Interviewer: The binder covers a strand of the target and the loops and helix beside it. That target is tRNA threonylcarbamoyladenosine biosynthesis protein TsaE, from the Patescibacteria group.

Its sequence is: MEFITKSAKETQRVAARLTKDLIKLRGEVPGVFVLALEGELGAGKTTFTQGLARALKIKESILSPTFVIMKRFPVKDKRLADFYHLDCYRVSDFREIMALGFGQIIAEPQGLVVIEWAEKIKDILPPDTIWLKFEHKGGDKRKIKM

The starting minibinder, 78 residues long, is: MKSEEDRKMLEKAKRYTRELIDEGKMTREELKKALKMVEISEDTVIVTLPPQDDEDGTPYMVVFKMPKEVFEELLEEI

Folding the sequences together gives this model.
């Protein structure tokens, strides 16, 4: 599945739609949802994450690049547990992510985990991880492949 | 402080810690006890802050990767 977006607002709308679809699937798909975002700097990963957080009614700023490698938010929608945003841009070794308790995070039922620069830690991601590849398509256009 | 990047990291970390202290949620001593630190190499640490509230009062948790020297300076400046 593939989306072409022409603005940050469109990218955020794609994120919001995916969020709603995941919430609808909650009763059919057990366990954690892991969204692995890969792509070059400026390709729309952080913009997508902002749209997802907004759909979950999270008001804390999502900024990139960050010195913050993880944020954890409770989600008001009871069909989801916690939302985790990981930014692996500054991660050199997946053991750094394991040290913060990632194994427990991906074992949480009904959790949602969004990982920017997820290719840096792909060896520890669950096999049912949803990969999103972000590509710059000139100007404000971005391509999101699932 | 060794670099501009380290200075920016320290200032961002101080902002999160100051919000907890200035809003009366915990004392400086309580914050120093509530911080979790894991050494991942000789010169680098992972630091987990206790939960903070967003503008709506919803708690969130923040985790940093920083040089050990920056963490030590953070502790002195809290």
């Amino acid at each position: 599945m593939e989306f072409i977006t022409k603005s940050a607002k469109e990218t955020q709308r794609v994120a919001a739609r995916l969020t709603k679809d995941l919430i609808k699937l909650r009763g059919e798909v057990p366990g954690v949802f892991v969204l692995a975002l890969e792509g070059e700097l400026g390709a729309g990963k952080t913009t997508f994450t902002q749209g997802l957080a907004r759909a979950l009614k999270i008001k804390e700023s999502i900024l990139s690049p960050t010195f913050v490698i993880m944020k954890r938010f409770p989600v008001k929608d009871k069909r989801l547990a916690d939302f985790y945003h990981l930014d692996c841009y500054r991660v050199s070794d997946f053991r750094e992510i394991m040290a913060l308790g990632f194994g427990q995070i991906i074992a949480e039922p009904q959790g949602l985990v969004v990982i920017e620069w997820a290719e840096k830690i792909k060896d520890i991601l669950p096999p049912d991880t949803i990969w999103l590849k972000f590509e710059h398509k000139g100007g404000d256009k971005r391509k999101i492949k699932m | 402080m060794k670099s501009e990047e380290d200075r920016k990291m320290l200032e961002k970390a101080k902002r999160y810690t100051r919000e907890l202290i200035d809003e009366g949620k915990m004392t400086r001593e309580e914050l120093k006890k509530a911080l979790k630190m894991v050494e991942i190499s000789e010169d680098t640490v992972i630091v987990t802050l206790p939960p903070q509230d967003d503008e709506d009062g919803t708690p969130y948790m923040v985790v940093f990767k920083m040089p050990k020297e920056v963490f030590e300076e953070l502790l002195e400046e809290i």

How do they meet?

Designer: The binder's fourth strand pairs with the target's backbone from Phe67 to Arg72, with the binder's first helix alongside. All structures and outcomes here are computed predictions, and real binding may differ.

Interviewer: In the first round, does E5F+Y16K+K65Y do anything to binding at all?

Designer: Yes, it greatly weakens predicted binding. Originally, binder Glu5 and Lys65 form salt bridges with target Arg90 and Glu96, and binder Tyr16 hydrogen-bonds to target Lys71. The variant cannot be placed reliably, and no single edit can be blamed.

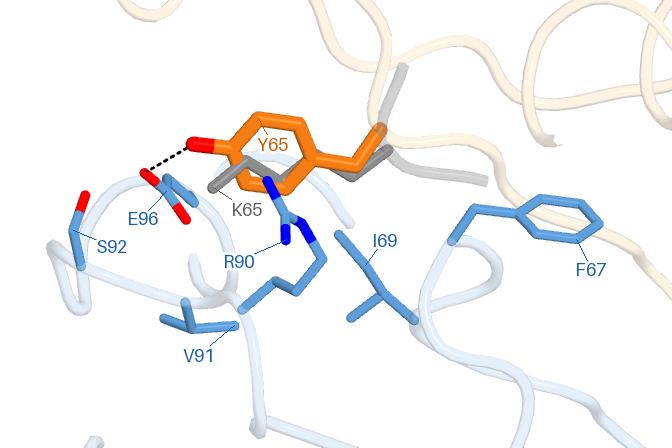
K65Y, with the old side chain gray, the new one orange, and target residues including Phe67, Arg90 and Glu96 blue. Dashes in these pictures mark polar contacts in a single prediction; the text goes by what most predictions agree on, which may be fewer bonds.

Interviewer: Explain briefly how D56Y changes binding.

Designer: It sharply erodes predicted binding. Asp56, in a binder loop, rests against target Lys59, whereas tyrosine leaves the docking uncertain. A bulky ring may not suit this loop.

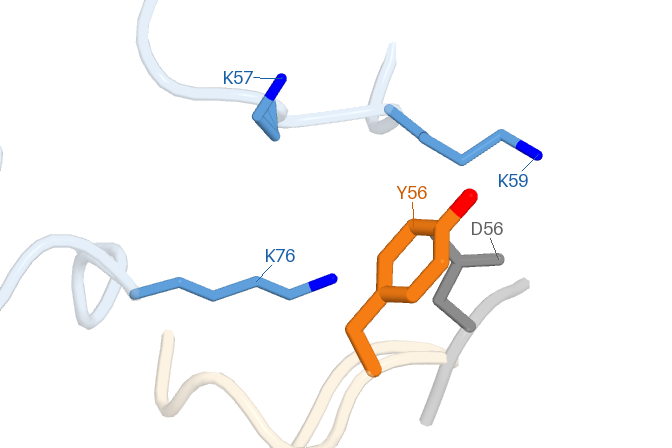
D56Y, overlaid on the earlier pose, near target Lys57, Lys59 and Lys76.

Interviewer: Can V63M be regarded as beneficial?

Designer: No, it is predicted to be highly detrimental. Binder Val63 touches target Ile69 and Met70 and hydrogen-bonds to their backbone. Methionine yields no dependable complex, perhaps because its length disturbs the strand pairing.

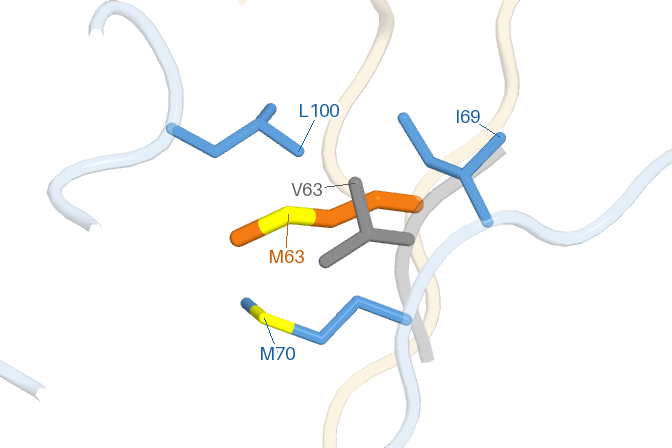
V63M beside target Ile69, Met70 and Leu100.

Interviewer: Does Y60R affect binding?

Designer: Yes, modelled binding is far weaker. Binder Tyr60 lies against target Glu60 and Phe73, hydrogen-bonding to the glutamate. Arginine could in principle pair with that acid, yet no clear arrangement emerges, which suggests the ring matters.

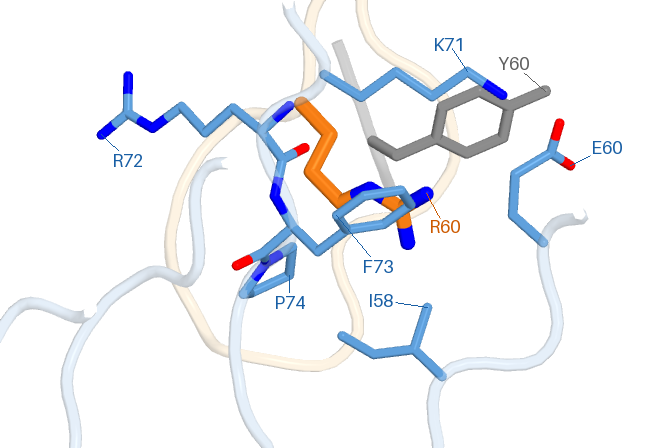
Y60R, overlaid on the earlier pose, near target Glu60 and Phe73.

Interviewer: How does E5Q+E55A+D56L change things?

Designer: It leaves predicted binding about as is. Binder Gln5 gives up contact with target Phe67 and only grazes Arg90, so that salt bridge looks dispensable. Binder position 55 has no lasting contact either way, and Leu56 still meets target Lys59. Lost charge alone therefore seems unlikely to explain D56Y.

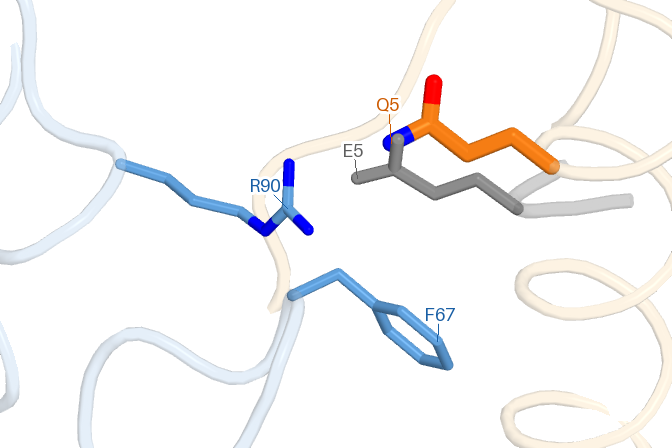
E5Q beside target Phe67 and Arg90.

Interviewer: Is Y16K+Y60L+K65E beneficial for engaging the target?

Designer: No, it is expected to do great harm. It replaces the binder's partners for target Lys71, Phe73 and Glu96, and the complex becomes uncertain. Binder Glu65 might repel target Glu96, but this round cannot separate the edits.

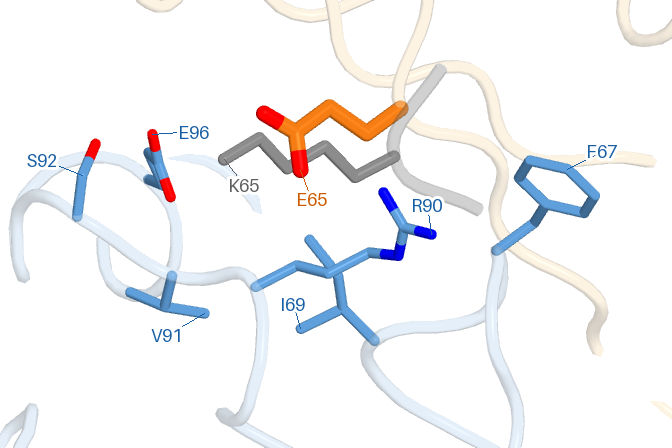
K65E near target Ile69, Arg90 and Glu96.

Interviewer: Does K65T alone make any difference?

Designer: Yes, predicted binding drops steeply, with no trustworthy placement. Binder Lys65 lies along target Ile69, bridges to Glu96 and hydrogen-bonds to the backbone of Arg90. Threonine is uncharged and probably too short to do the same.

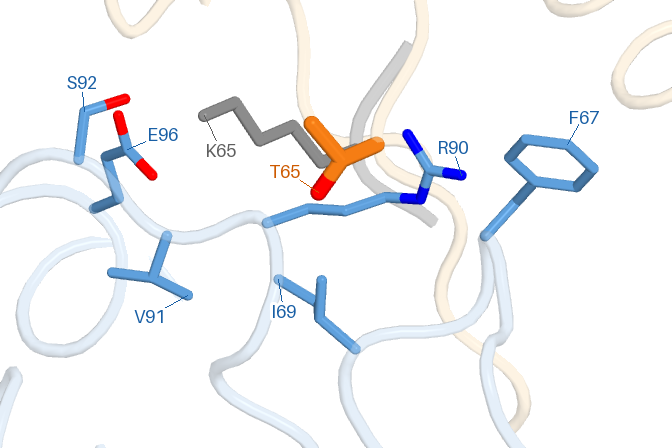
K65T, overlaid on the earlier pose, near target Ile69, Arg90 and Glu96.

Interviewer: What does V62D do?

Designer: It severely erodes modelled binding. Binder Val62 nestles against target Val68 and Lys71, while the aspartate variant finds no settled position. Burying a charge probably costs more than the nearby lysine repays.

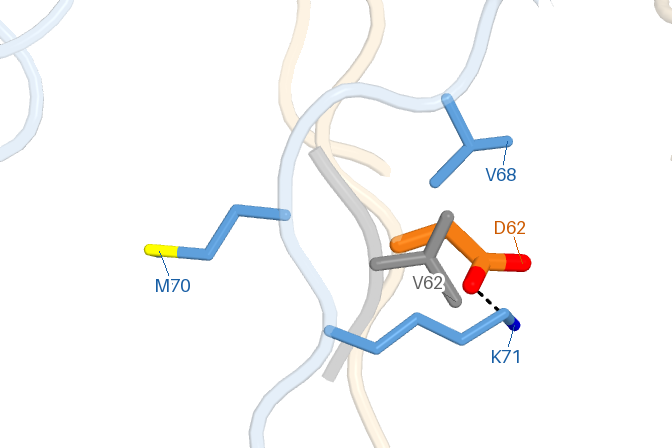
V62D beside target Val68, Met70 and Lys71.

Interviewer: Can K8M be called helpful?

Designer: No, it is inconsequential in the predictions. Either side chain touches target Phe67, although binder Asp56 loses contact with target Lys59. The starting sequence remains the working design.

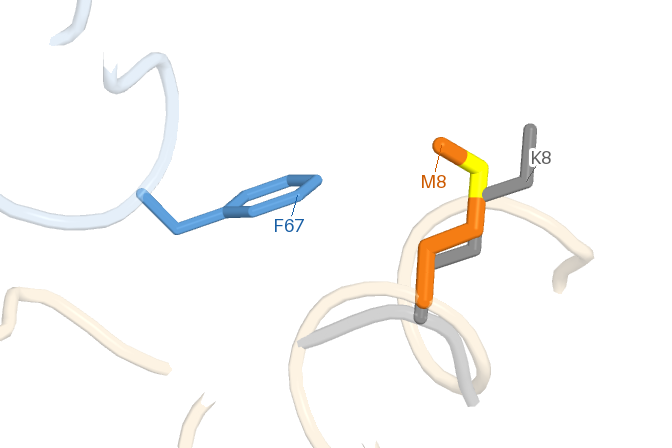
K8M beside target Phe67.

Interviewer: Does D54S+P59M+K65H do anything to binding?

Designer: Yes, predicted binding is much weaker, and the new contacts cannot be read reliably. Beforehand, binder Asp54 only brushes target Lys59 and Glu60, and binder Pro59 meets target Pro74. Losing the binder's Lys65 could be enough, given K65T, but it is not isolated here.

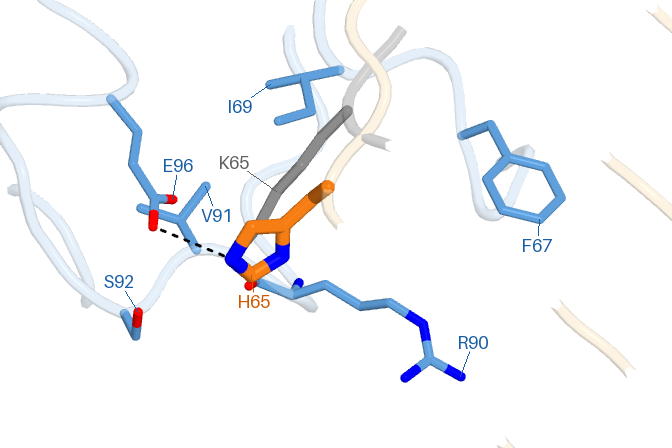
K65H near target Ile69, Arg90 and Glu96.

Interviewer: How does E42D+D53Y+M61W change binding?

Designer: It greatly boosts predicted binding, and this becomes the working design. Binder Trp61 keeps methionine's backbone hydrogen bond and packing with target Arg72, while binder positions 42 and 53 make no steady contact before or after. Elsewhere, binder Asp54 gains contact with target Lys59, and binder Pro59 loosens from target Pro74. Tryptophan's broad ring may suit the arginine, but the credit belongs to the three edits together.

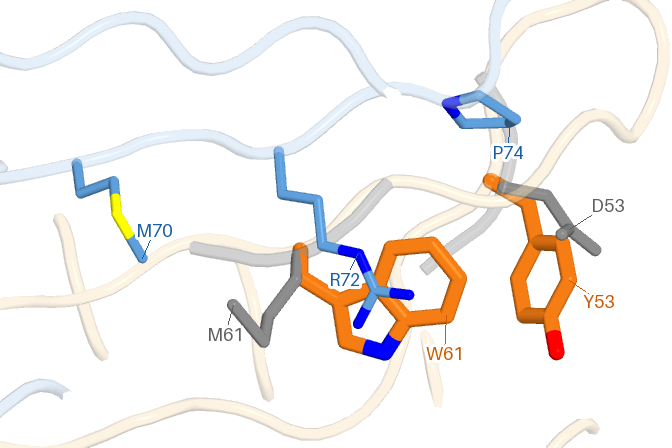
M61W and D53Y, with target Met70, Arg72 and Pro74.

Interviewer: On that design, is E5D+M9A+W61M beneficial?

Designer: No, it is predicted to be detrimental. Binder Asp5 still bridges to target Arg90 and now touches Phe67, while binder Ala9 and Met61 retain target Phe67 and Arg72. Contacts even appear elsewhere, including a salt bridge from binder Asp56 to target Lys76, so they don't explain the decline. It fits a role for tryptophan without proving one.

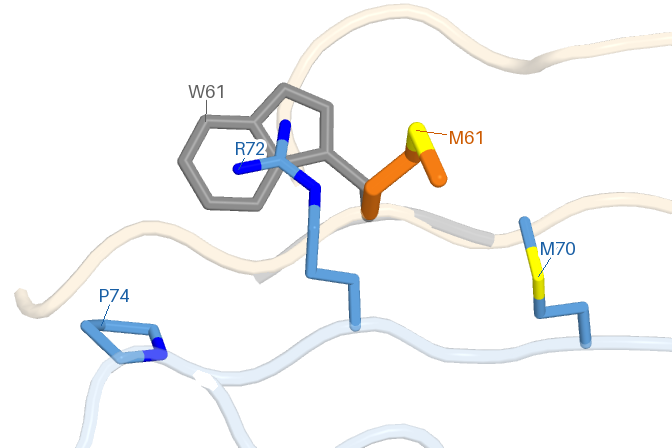
W61M beside target Met70, Arg72 and Pro74.

Interviewer: Does P59R have any effect?

Designer: Yes, it weakens computed binding drastically. Binder Pro59 now only skims target Pro74, yet arginine leaves no credible docking. Proline may shape the start of the pairing strand, or the added charge may be unwelcome.

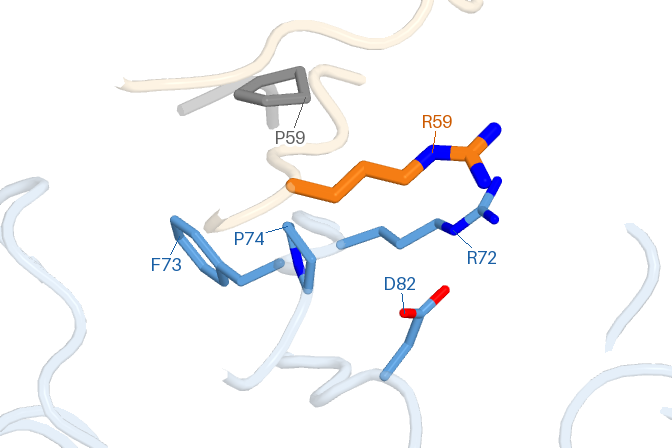
P59R, overlaid on the earlier pose, near target Arg72, Phe73 and Pro74.

Interviewer: Briefly, what does K65I do?

Designer: It erodes predicted binding heavily, leaving the placement uncertain. Isoleucine might cover target Ile69, but it cannot reproduce lysine's polar bonds to target Glu96 and Arg90. As with threonine, reach and charge seem to be missing.

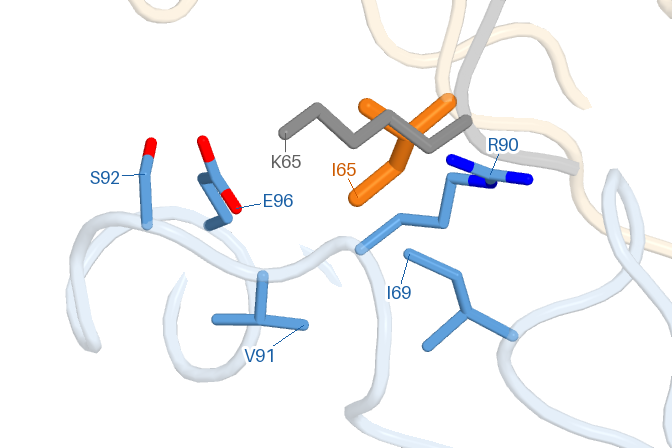
K65I near target Ile69, Arg90 and Glu96.

Interviewer: Can Y60F be regarded as beneficial?

Designer: No, it is predicted to be neutral, so tyrosine stays. Phenylalanine loses the hydrogen bond to target Glu60 but still lies against that residue and Phe73. Taken with Y60R, this suggests the ring counts for more than the hydroxyl.

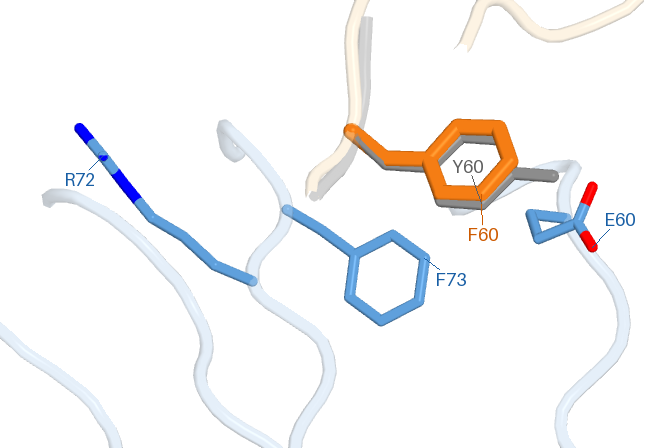
Y60F beside target Glu60, Arg72 and Phe73.

Interviewer: Does K12H alter binding at all?

Designer: Yes, it strengthens predicted binding and joins the working design. Lys12, on the binder's first helix, hardly reaches target Pro65, Phe67 and Val68, whereas histidine settles against Phe67. A compact ring plausibly fits that aromatic surface better than a flexible, charged chain.

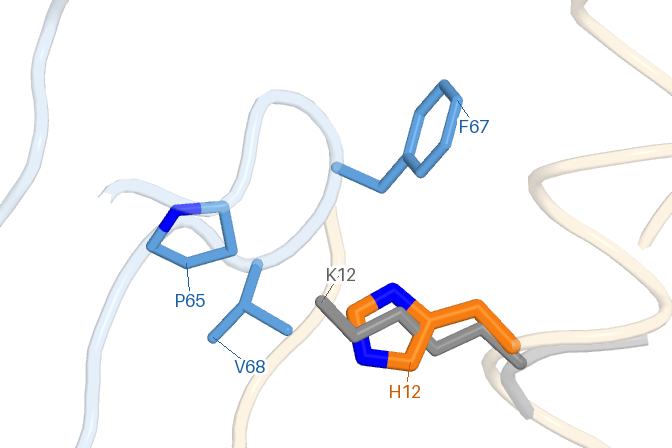
K12H beside target Pro65, Phe67 and Val68.

Interviewer: Explain how D42E changes binding.

Designer: It boosts modelled binding and is kept, restoring the starting residue. Neither acid in this binder loop steadily touches the target, so the effect is presumably indirect. Binder His12 gains target Pro65, and binder Ile46 gains target Ile69 and Glu96. Meanwhile, binder Glu5 and Lys8 lose target Phe67, and binder Val63 loses target Leu100. These shifts give no clear cause.

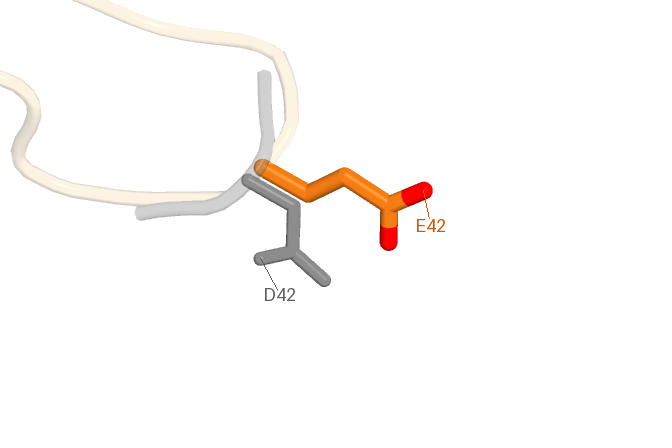
D42E, with no target residue close enough to be drawn.

Interviewer: Which design comes out best overall?

Designer: The current working design, which is the start plus K12H+D53Y+M61W. It is predicted to bind far better than the start, with a confidently modelled interface.

Its sequence is: MKSEEDRKMLEHAKRYTRELIDEGKMTREELKKALKMVEISEDTVIVTLPPQYDEDGTPYWVVFKMPKEVFEELLEEI

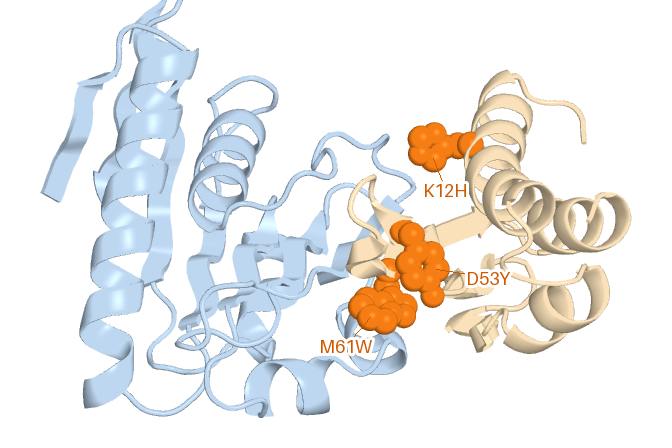
The final complex, with the target pale blue, the binder pale orange, and side chains that differ from the start as orange spheres.

Interviewer: So what does this target want from a binder?

Designer: The predictions favor a strand paired with target Phe67 through Arg72. Along that binder strand, they favor proline at 59, an aromatic ring at 60 against target Phe73, and possibly tryptophan at 61 against target Arg72. Small hydrophobic valines suit 62 and 63, and lysine at 65 reaches target Glu96 and the Arg90 backbone. Binder His12 is favored against target Phe67, which binder Met9 and Phe64 also cover.

Binder positions 5 and 8 appear more tolerant. The predictions argue against tyrosine at 56, arginine at 59 or 60, an acid at 62, a longer chain such as methionine at 63, and giving up the lysine at 65.